The target was a TfoX/Sxy family protein from Streptomyces, possibly a single domain of it.

Target sequence: MTPDELFDRVADKLTPLEVSTGKLFGKRALKVHGKAFACLKGDYLAFKLGEGTPAHTKALALPGSELFDASGKNQPFKDWVAVPQTHADQWLRLSKTALKTLTP

Starting minibinder sequence: SMVELKKAILERVKNGKTAREQIKILQDAFAEVDDDAMTEKEKKIVAKLYNEMMEVLKAQEKKEAAEKANQ

Structure prediction before any mutation:
């Protein structure tokens, strides 16, 4: 599957949770109430997990994962983790975790 | 409007007490921008604002880190 097809599958499963798709720095993103919490960059899906949280630490430990440099100018969002497509089986779960950071 | 958006972002960023906190506030604010409602010209204006503010704040963050290391 392509990264875009995998993203579409995640977005489709999250529609019942009022999640929509949009853009962040021209890249496809998952949004809730106008706030982006996941963003597709190449073959990475990045998640807003919160710096210092257990979820952030665990996601960053996945092989090939890194902080999310949304602009491509070495300006990483330190509270986001970009997870490569090799772990795409975790993308839905990580999306739901990130969603919880923005829903009270 | 773009003028109101820029004002709102700048006011929000000023609530941060350190350059690192201000960077996080800036990035959160930009994750809330509605790119889908913008023209290409407006997107370029927003991207320019982000890059300019990040350059200033990253320089300030380095200065703050250097001052802390010398204490």
């Amino acid at each position: 599957m392509t990264p875009d097809e995998l993203f579409d599958r995640v977005a489709d499963k999250l529609t019942p949770l009022e999640v929509s798709t949009g853009k962040l720095f021209g890249k496809r993103a998952l949004k809730v109430h106008g706030k982006a919490f996941a963003c597709l960059k190449g073959d990475y899906l990045a998640f807003k997990l919160g710096e210092g949280t257990p979820a952030h630490t665990k996601a960053l430990a996945l092989p090939g994962s890194e902080l999310f440099d949304a602009s491509g100018k070495n300006q990483p969002f330190k509270d986001w983790v970009a997870v490569p497509q090799t772990h795409a089986d975790q993308w839905l779960r990580l999306s739901k975790t990130a969603l919880k950071t923005l829903t009270p | 409007s773009m003028v109101e958006l820029k004002k709102a972002i700048l006011e929000r960023v000023k609530n941060g007490k350190t350059a690192r906190e201000q960077i996080k506030i800036l990035q959160d604010a930009f994750a809330e921008v509605d790119d889908d409602a913008m023209t290409e010209k407006e997107k370029k204006i927003v991207a320019k604002l982000y890059n300019e503010m990040m350059e200033v704040l990253k320089a300030q963050e380095k200065k703050e880190a250097a001052e802390k290391a010398n204490q």

All structures described here, and every gain, loss or tie in binding, were computed estimates rather than measurements.

## Variant 1: Y50->F

With Y50->F, the binder was predicted to hold the target far less tightly than the starting design, which served as the first template. In helix 3, Y50 had rested against target F25, S71 and F77, whereas the variant could not be placed reliably on the target. Phenylalanine is tyrosine without its hydroxyl, so that small polar group seemed to matter.

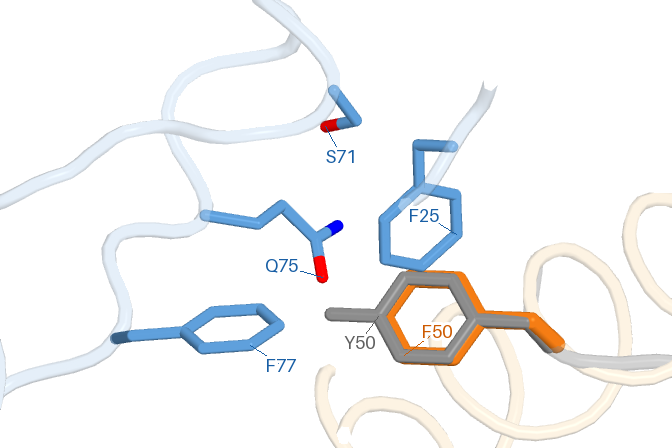
Y50->F near target F25, S71, Q75 and F77, with the old side chain gray, the new one orange and target residues blue. Each close-up shows one of several predicted models, with close polar atoms joined by dashes; the text counts only contacts that most of the models share.

## Variant 2: Y50->R

For the Y50->R variant, binding probably deteriorated sharply. Again, no trustworthy complex emerged. Arginine can donate hydrogen bonds, but a flexible, charged chain was presumably a poor replacement for a ring beside target F25 and F77.

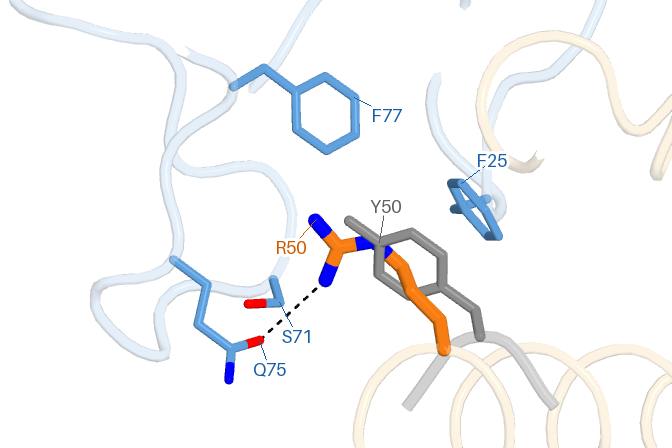
Y50->R near target F25, S71, Q75 and F77.

## Variant 3: V46->A

Predicted binding after V46->A improved greatly, and this variant became the template. Neither side chain at this helix 3 position touched the target consistently. The gains lay in helix 2, where R20 and I23 now lay against target K78, and K24 against target E51. Alanine is smaller than valine and favors helices, so it may have let the binder settle differently, although the contacts did not establish a cause.

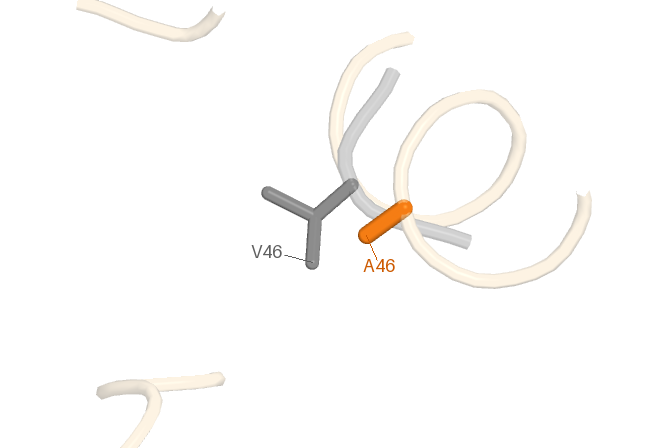
V46->A, with no target residue close enough to be drawn.

## Variant 4: R20->Y and I23->N

Introduced together into the template, R20->Y and I23->N produced a large predicted loss in binding. In helix 2, a hydrogen bond from Y20 replaced the salt bridge between R20 and target E51, and N23 only grazed target K78, which I23 had leaned against. Binder K24 also lost its contacts with both target residues. This variant alone could not show which substitution was responsible.

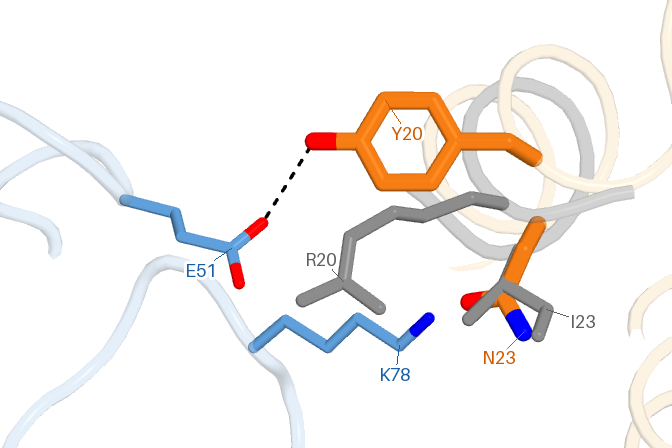
R20->Y and I23->N near target E51 and K78.

## Variant 5: Y50->F and N51->D

On this prediction, Y50->F with N51->D made binding much weaker. F50 still met target F25 and F77, but lacked the S71 contact and the hydrogen bond to the Q75 backbone that Y50 made in the template. Its neighbor D51 formed a salt bridge with target K73, while the hydrogen bond from N51 to target S71 disappeared. The result fitted a role for the tyrosine hydroxyl, though the two effects could not be separated.

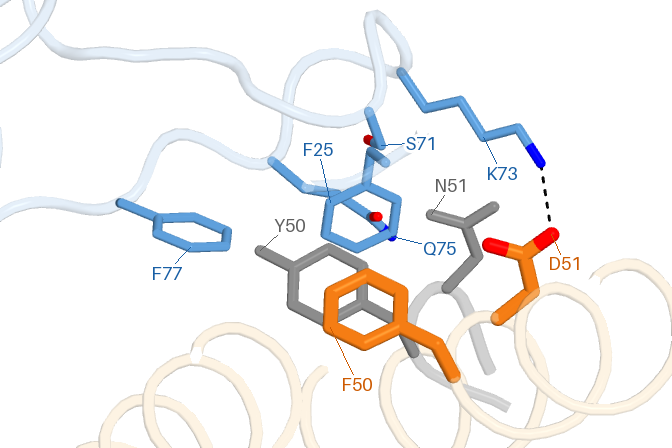
Y50->F and N51->D near target F25, S71, K73, Q75 and F77.

## Variant 6: E32->N

With E32->N, the modelled binder appeared to grip the target much less tightly. At the end of helix 2, N32 kept the contact with target K35 and added a hydrogen bond to the target A36 backbone. However, two neighboring bonds vanished, from the backbones of binder A31 and V33 to target A36 and K31, respectively. Losing those, along with a negative charge beside a lysine, plausibly outweighed the gain.

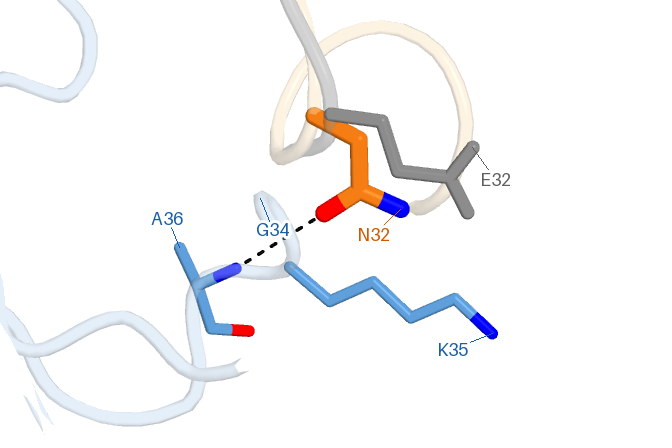
E32->N near target G34, K35 and A36.

## Variant 7: L57->I

For the L57->I variant, computed binding fell steeply. Neither residue made lasting contact with the target from helix 3, yet binder R20 lost its packing against target K78, and K24 its salt bridge to target E51. Isoleucine branches closer to the backbone and might have disturbed the packing between helices, but the local contacts offered no explanation.

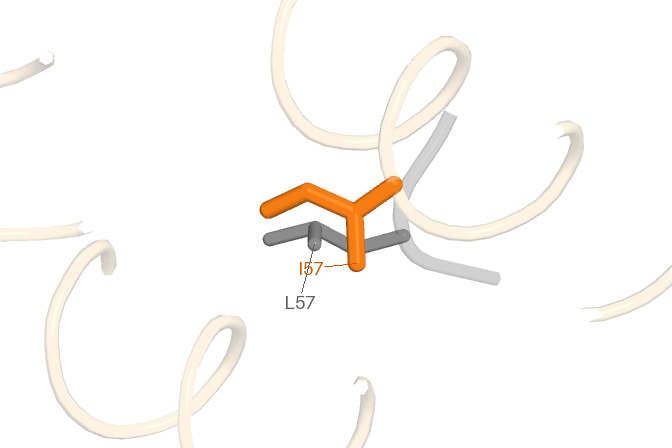
L57->I, with no target residue close enough to be drawn.

## Variant 8: V33->A

Predicted binding after V33->A deteriorated. This loop residue kept its backbone hydrogen bond to target K31, as a side-chain change would allow. Elsewhere, the packing gained with V46->A disappeared, and binder K24 approached the similarly charged target K48. The bulk of valine may have helped position the loop and the helix before it.

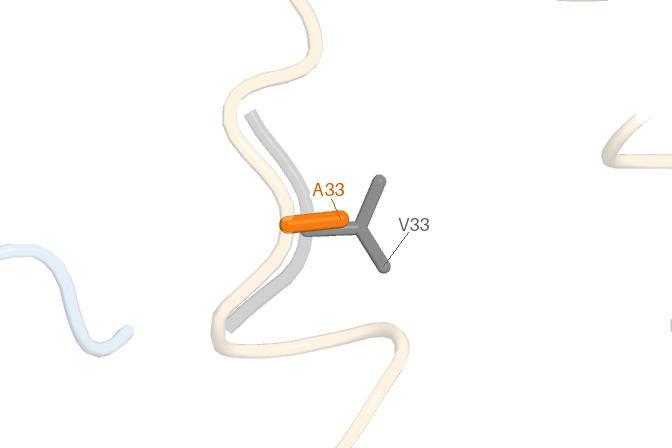
V33->A, with no target residue close enough to be drawn.

## Variant 9: E32->N and Y50->F

Combining E32->N with Y50->F produced a large loss in predicted binding. The template's contacts from E32 to target K35, and from Y50 to target F25, S71, Q75 and F77, gave way to an arrangement too uncertain to interpret. Each substitution had been unfavorable alone, and neither compensated for the other.

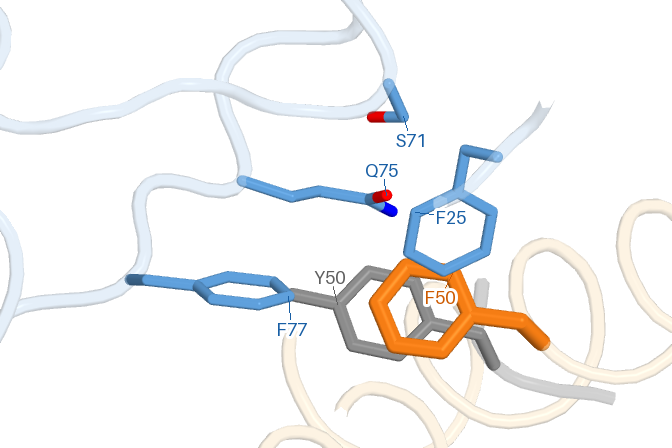
Y50->F near target F25, S71, Q75 and F77.

## Variant 10: E32->K

On this prediction, E32->K made binding far weaker. Glutamate had lain against target K35, whereas the lysine variant found no dependable placement. Repulsion was a reasonable inference, since the substitution put a positive charge where the target already had one.

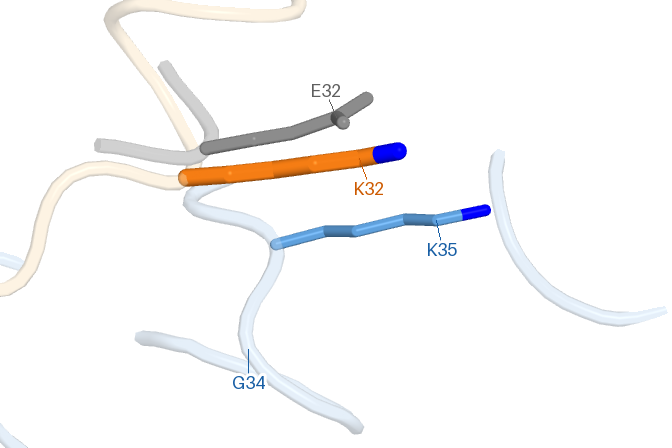
E32->K near target G34 and K35.

## Variant 11: E32->K and D34->E

With E32->K and D34->E, the binder was expected to bind much less tightly. It adopted a different orientation, with K32 no longer engaging the target. In the loop, D34 had brushed target K31, while E34 brushed target F25 and G26 instead. Lengthening this acidic side chain apparently did not make up for the charge reversal nearby.

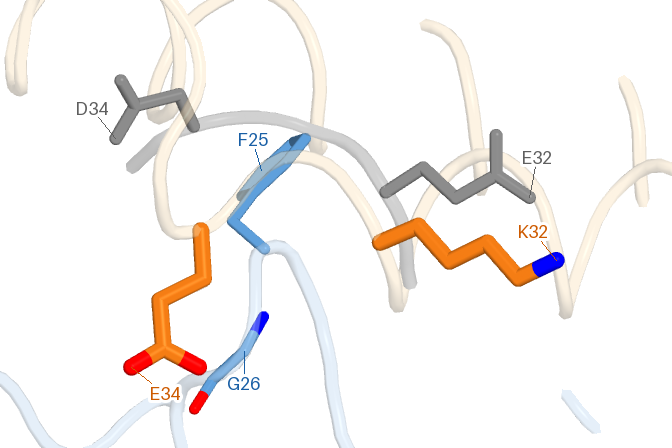
D34->E and E32->K, with target F25 and G26 drawn and the old binder laid onto the new pose.

## Variant 12: A31->E

For the A31->E variant, binding probably deteriorated a great deal. The local contacts looked attractive: in helix 2, E31 kept the backbone bond to target A36, formed salt bridges with target K35 and K48, lay against F77 and hydrogen-bonded to W80. Binder E32 also gained a salt bridge to target K35. However, the packing of binder R20, I23 and K24 around target K78 and E51 was lost. In this template, gains at one end of the helix may have come at the expense of the other.

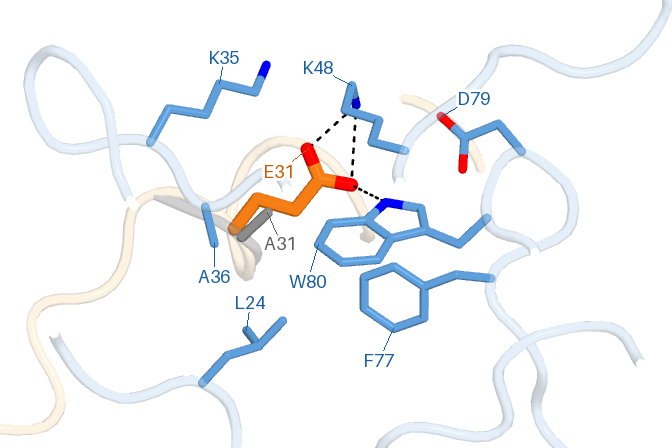
A31->E near target K35, A36, K48, F77 and W80.

## Variant 13: E32->H

Computed binding after E32->H dropped sharply. No credible complex was obtained to compare with the template's contact between E32 and target K35. Histidine is mostly uncharged at neutral pH, so, like asparagine and lysine, it removed a negative charge that this site seemed to favor.

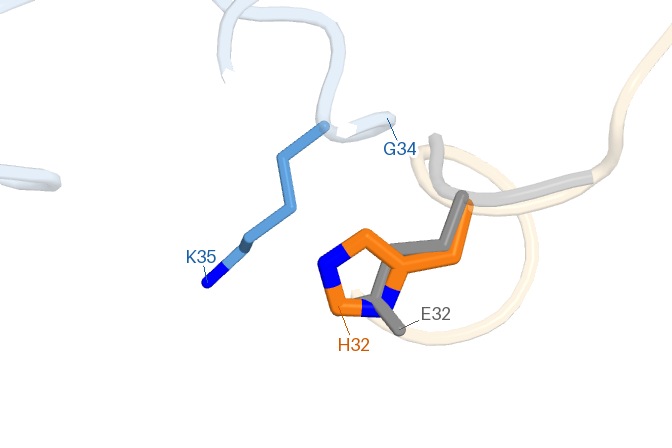
E32->H near target G34 and K35.

## Variant 14: I23->Q and F30->D

Introduced into the template, I23->Q and F30->D produced a large predicted loss in binding. In helix 2, I23 had contacted target K78 and F30 had contacted target F25, but the variant's position on the target was uncertain. Both substitutions made hydrophobic positions polar, and burying aspartate beside an aromatic ring would be costly, although neither change was tested alone.

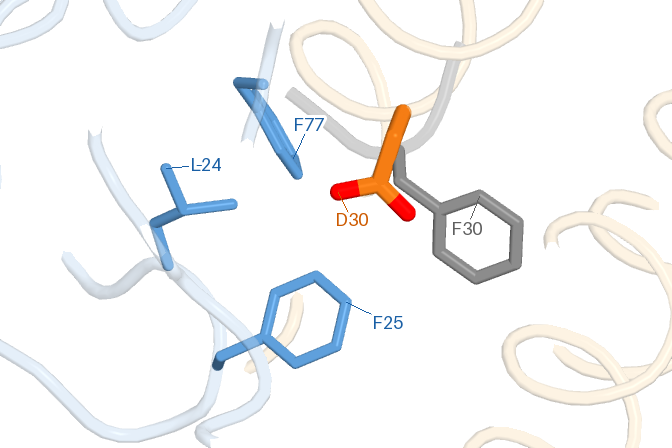
F30->D near target L24, F25 and F77, with the variant laid onto the earlier design's pose.

## Variant 15: N51->Y

On this prediction, N51->Y made binding weaker. Tyrosine kept the contact with target K73 and reached target Q75, adding a backbone hydrogen bond, but the bond to target S71 was lost. So was the helix 2 packing around target K78 and E51. Both replacements tried here lacked the S71 bond, suggesting that asparagine's small amide suited the site.

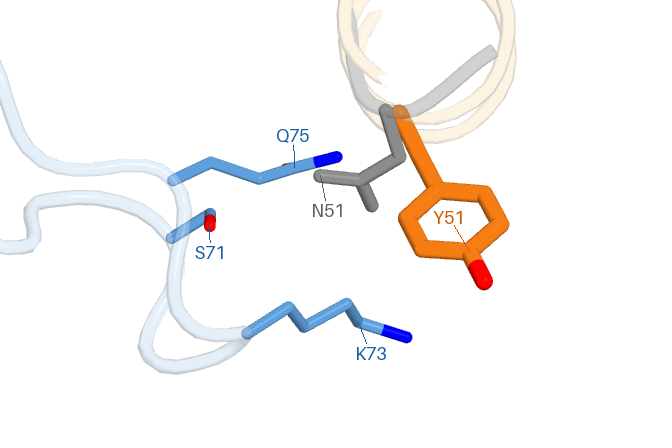
N51->Y near target S71, K73 and Q75.

## Variant 16: R20->Y

With R20->Y alone, the binder was predicted to bind more tightly, and this variant became the template. Arginine had formed a salt bridge with target E51 but also sat near the positive target K78. Tyrosine hydrogen-bonded to E51 and lay against both, presumably relieving the repulsion. The gain came despite binder K24 losing target E51 and binder D35 losing a bond to the target F25 backbone. Because variant 4 differed from this one only by I23->N, that substitution now accounted for its decline.

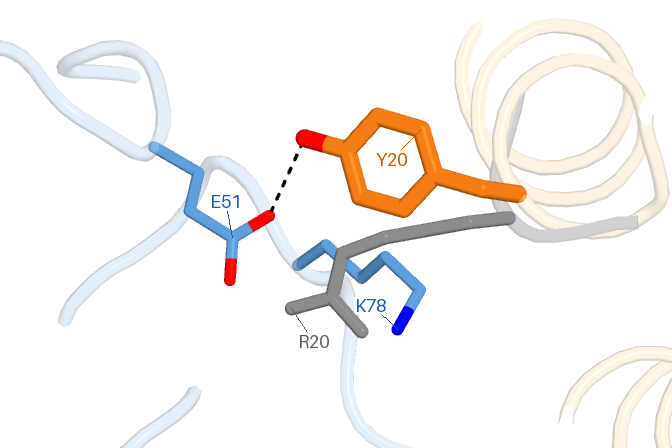
R20->Y near target E51 and K78.

## Variant 17: K6->M and A31->E

For the variant with K6->M and A31->E, binding probably improved, and both were carried into the template. Position 6, in helix 1, made no persistent target contact before or after. E31 retained the backbone bond to target A36 and added a salt bridge to target K48 and a hydrogen bond to target W80. The binder shifted, bringing I23 against target Q75, P76 and F77. Binder Q27 lost its bond to the target P76 backbone, while D28 gave up its salt bridge to target K48 but escaped the similarly charged target D79.

A31->E had fared very differently in variant 12. Both Y20 and M6 were new since then, so the reversal could not be assigned to either.

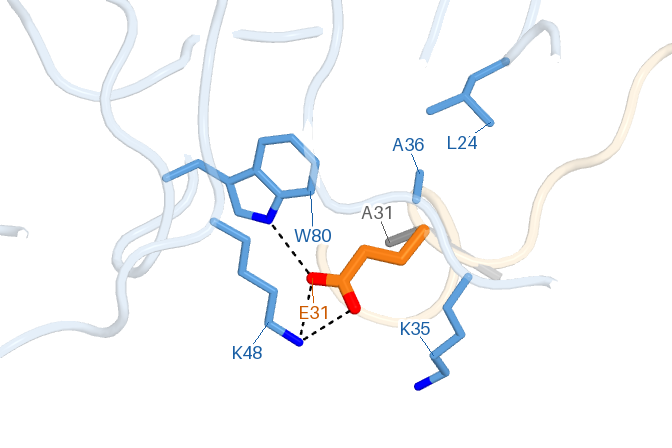
A31->E near target K35, A36, K48 and W80.

## Variant 18: M54->V

Predicted binding after M54->V remained comparable, and the template was kept. In helix 3, the shorter valine still touched target K73 but lost the contact with target S71 and the backbone bond to target Q75. Meanwhile, binder K58 reached target Q75, and the salt bridge to target K35 passed from binder E32 to E31. These changes may have roughly balanced.

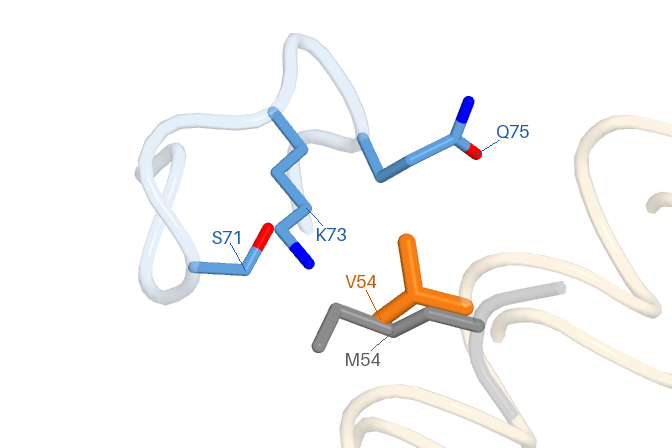
M54->V near target S71, K73 and Q75.

## The resulting design

The best design was variant 17, carrying K6->M, R20->Y, A31->E and V46->A. It had a confidently modelled interface and was predicted to bind far better than the starting design.

Final sequence: SMVELMKAILERVKNGKTAYEQIKILQDAFEEVDDDAMTEKEKKIAAKLYNEMMEVLKAQEKKEAAEKANQ

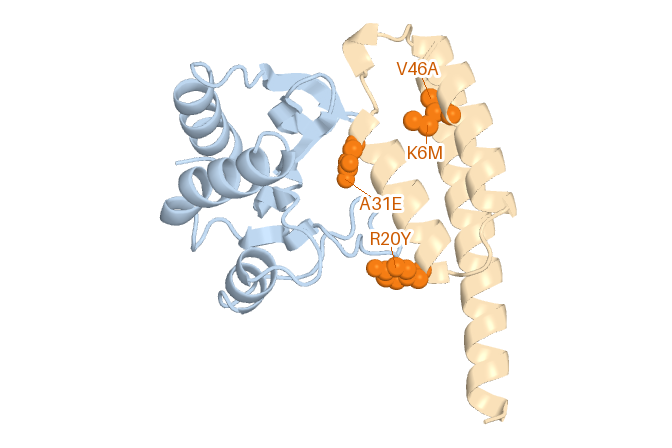
The whole final complex, with the target pale blue, the binder pale orange and side chains that differ from the start as orange spheres.

## What the predictions favored

Binder helix 2 and the following loop carried much of the interface. The predictions favored tyrosine at position 20, between target E51 and K78, and hydrophobic isoleucine at 23, along target Q75 to K78. In the final model, the ring of F30 occupied a hydrophobic patch formed by target L24, C39, F68, A70 and F77. Binder K24 and Q27 both engaged target D79, although neither was varied.

Acidic side chains suited the target's lysines: binder E31 paired with K48, E32 with K35 and D34 with K31. Glutamate at 32 outperformed every replacement, whereas glutamate at 31 was favorable only alongside Y20 and M6. Binder V33 and D35 lay against target L24 and F25 and anchored the loop through backbone hydrogen bonds.

In helix 3, the predictions favored a small alanine at 46 and tyrosine at 50, both finally against target F25, with asparagine at 51 and leucine at 57. Position 54 accepted methionine or valine.

The changes to avoid were polar replacements for the hydrophobic residues of helix 2, removal of the charge at 32, a smaller side chain at 33 and loss of the hydroxyl at 50. New local bonds were not enough on their own, since several variants that gained them lost contacts elsewhere and were predicted to bind more weakly.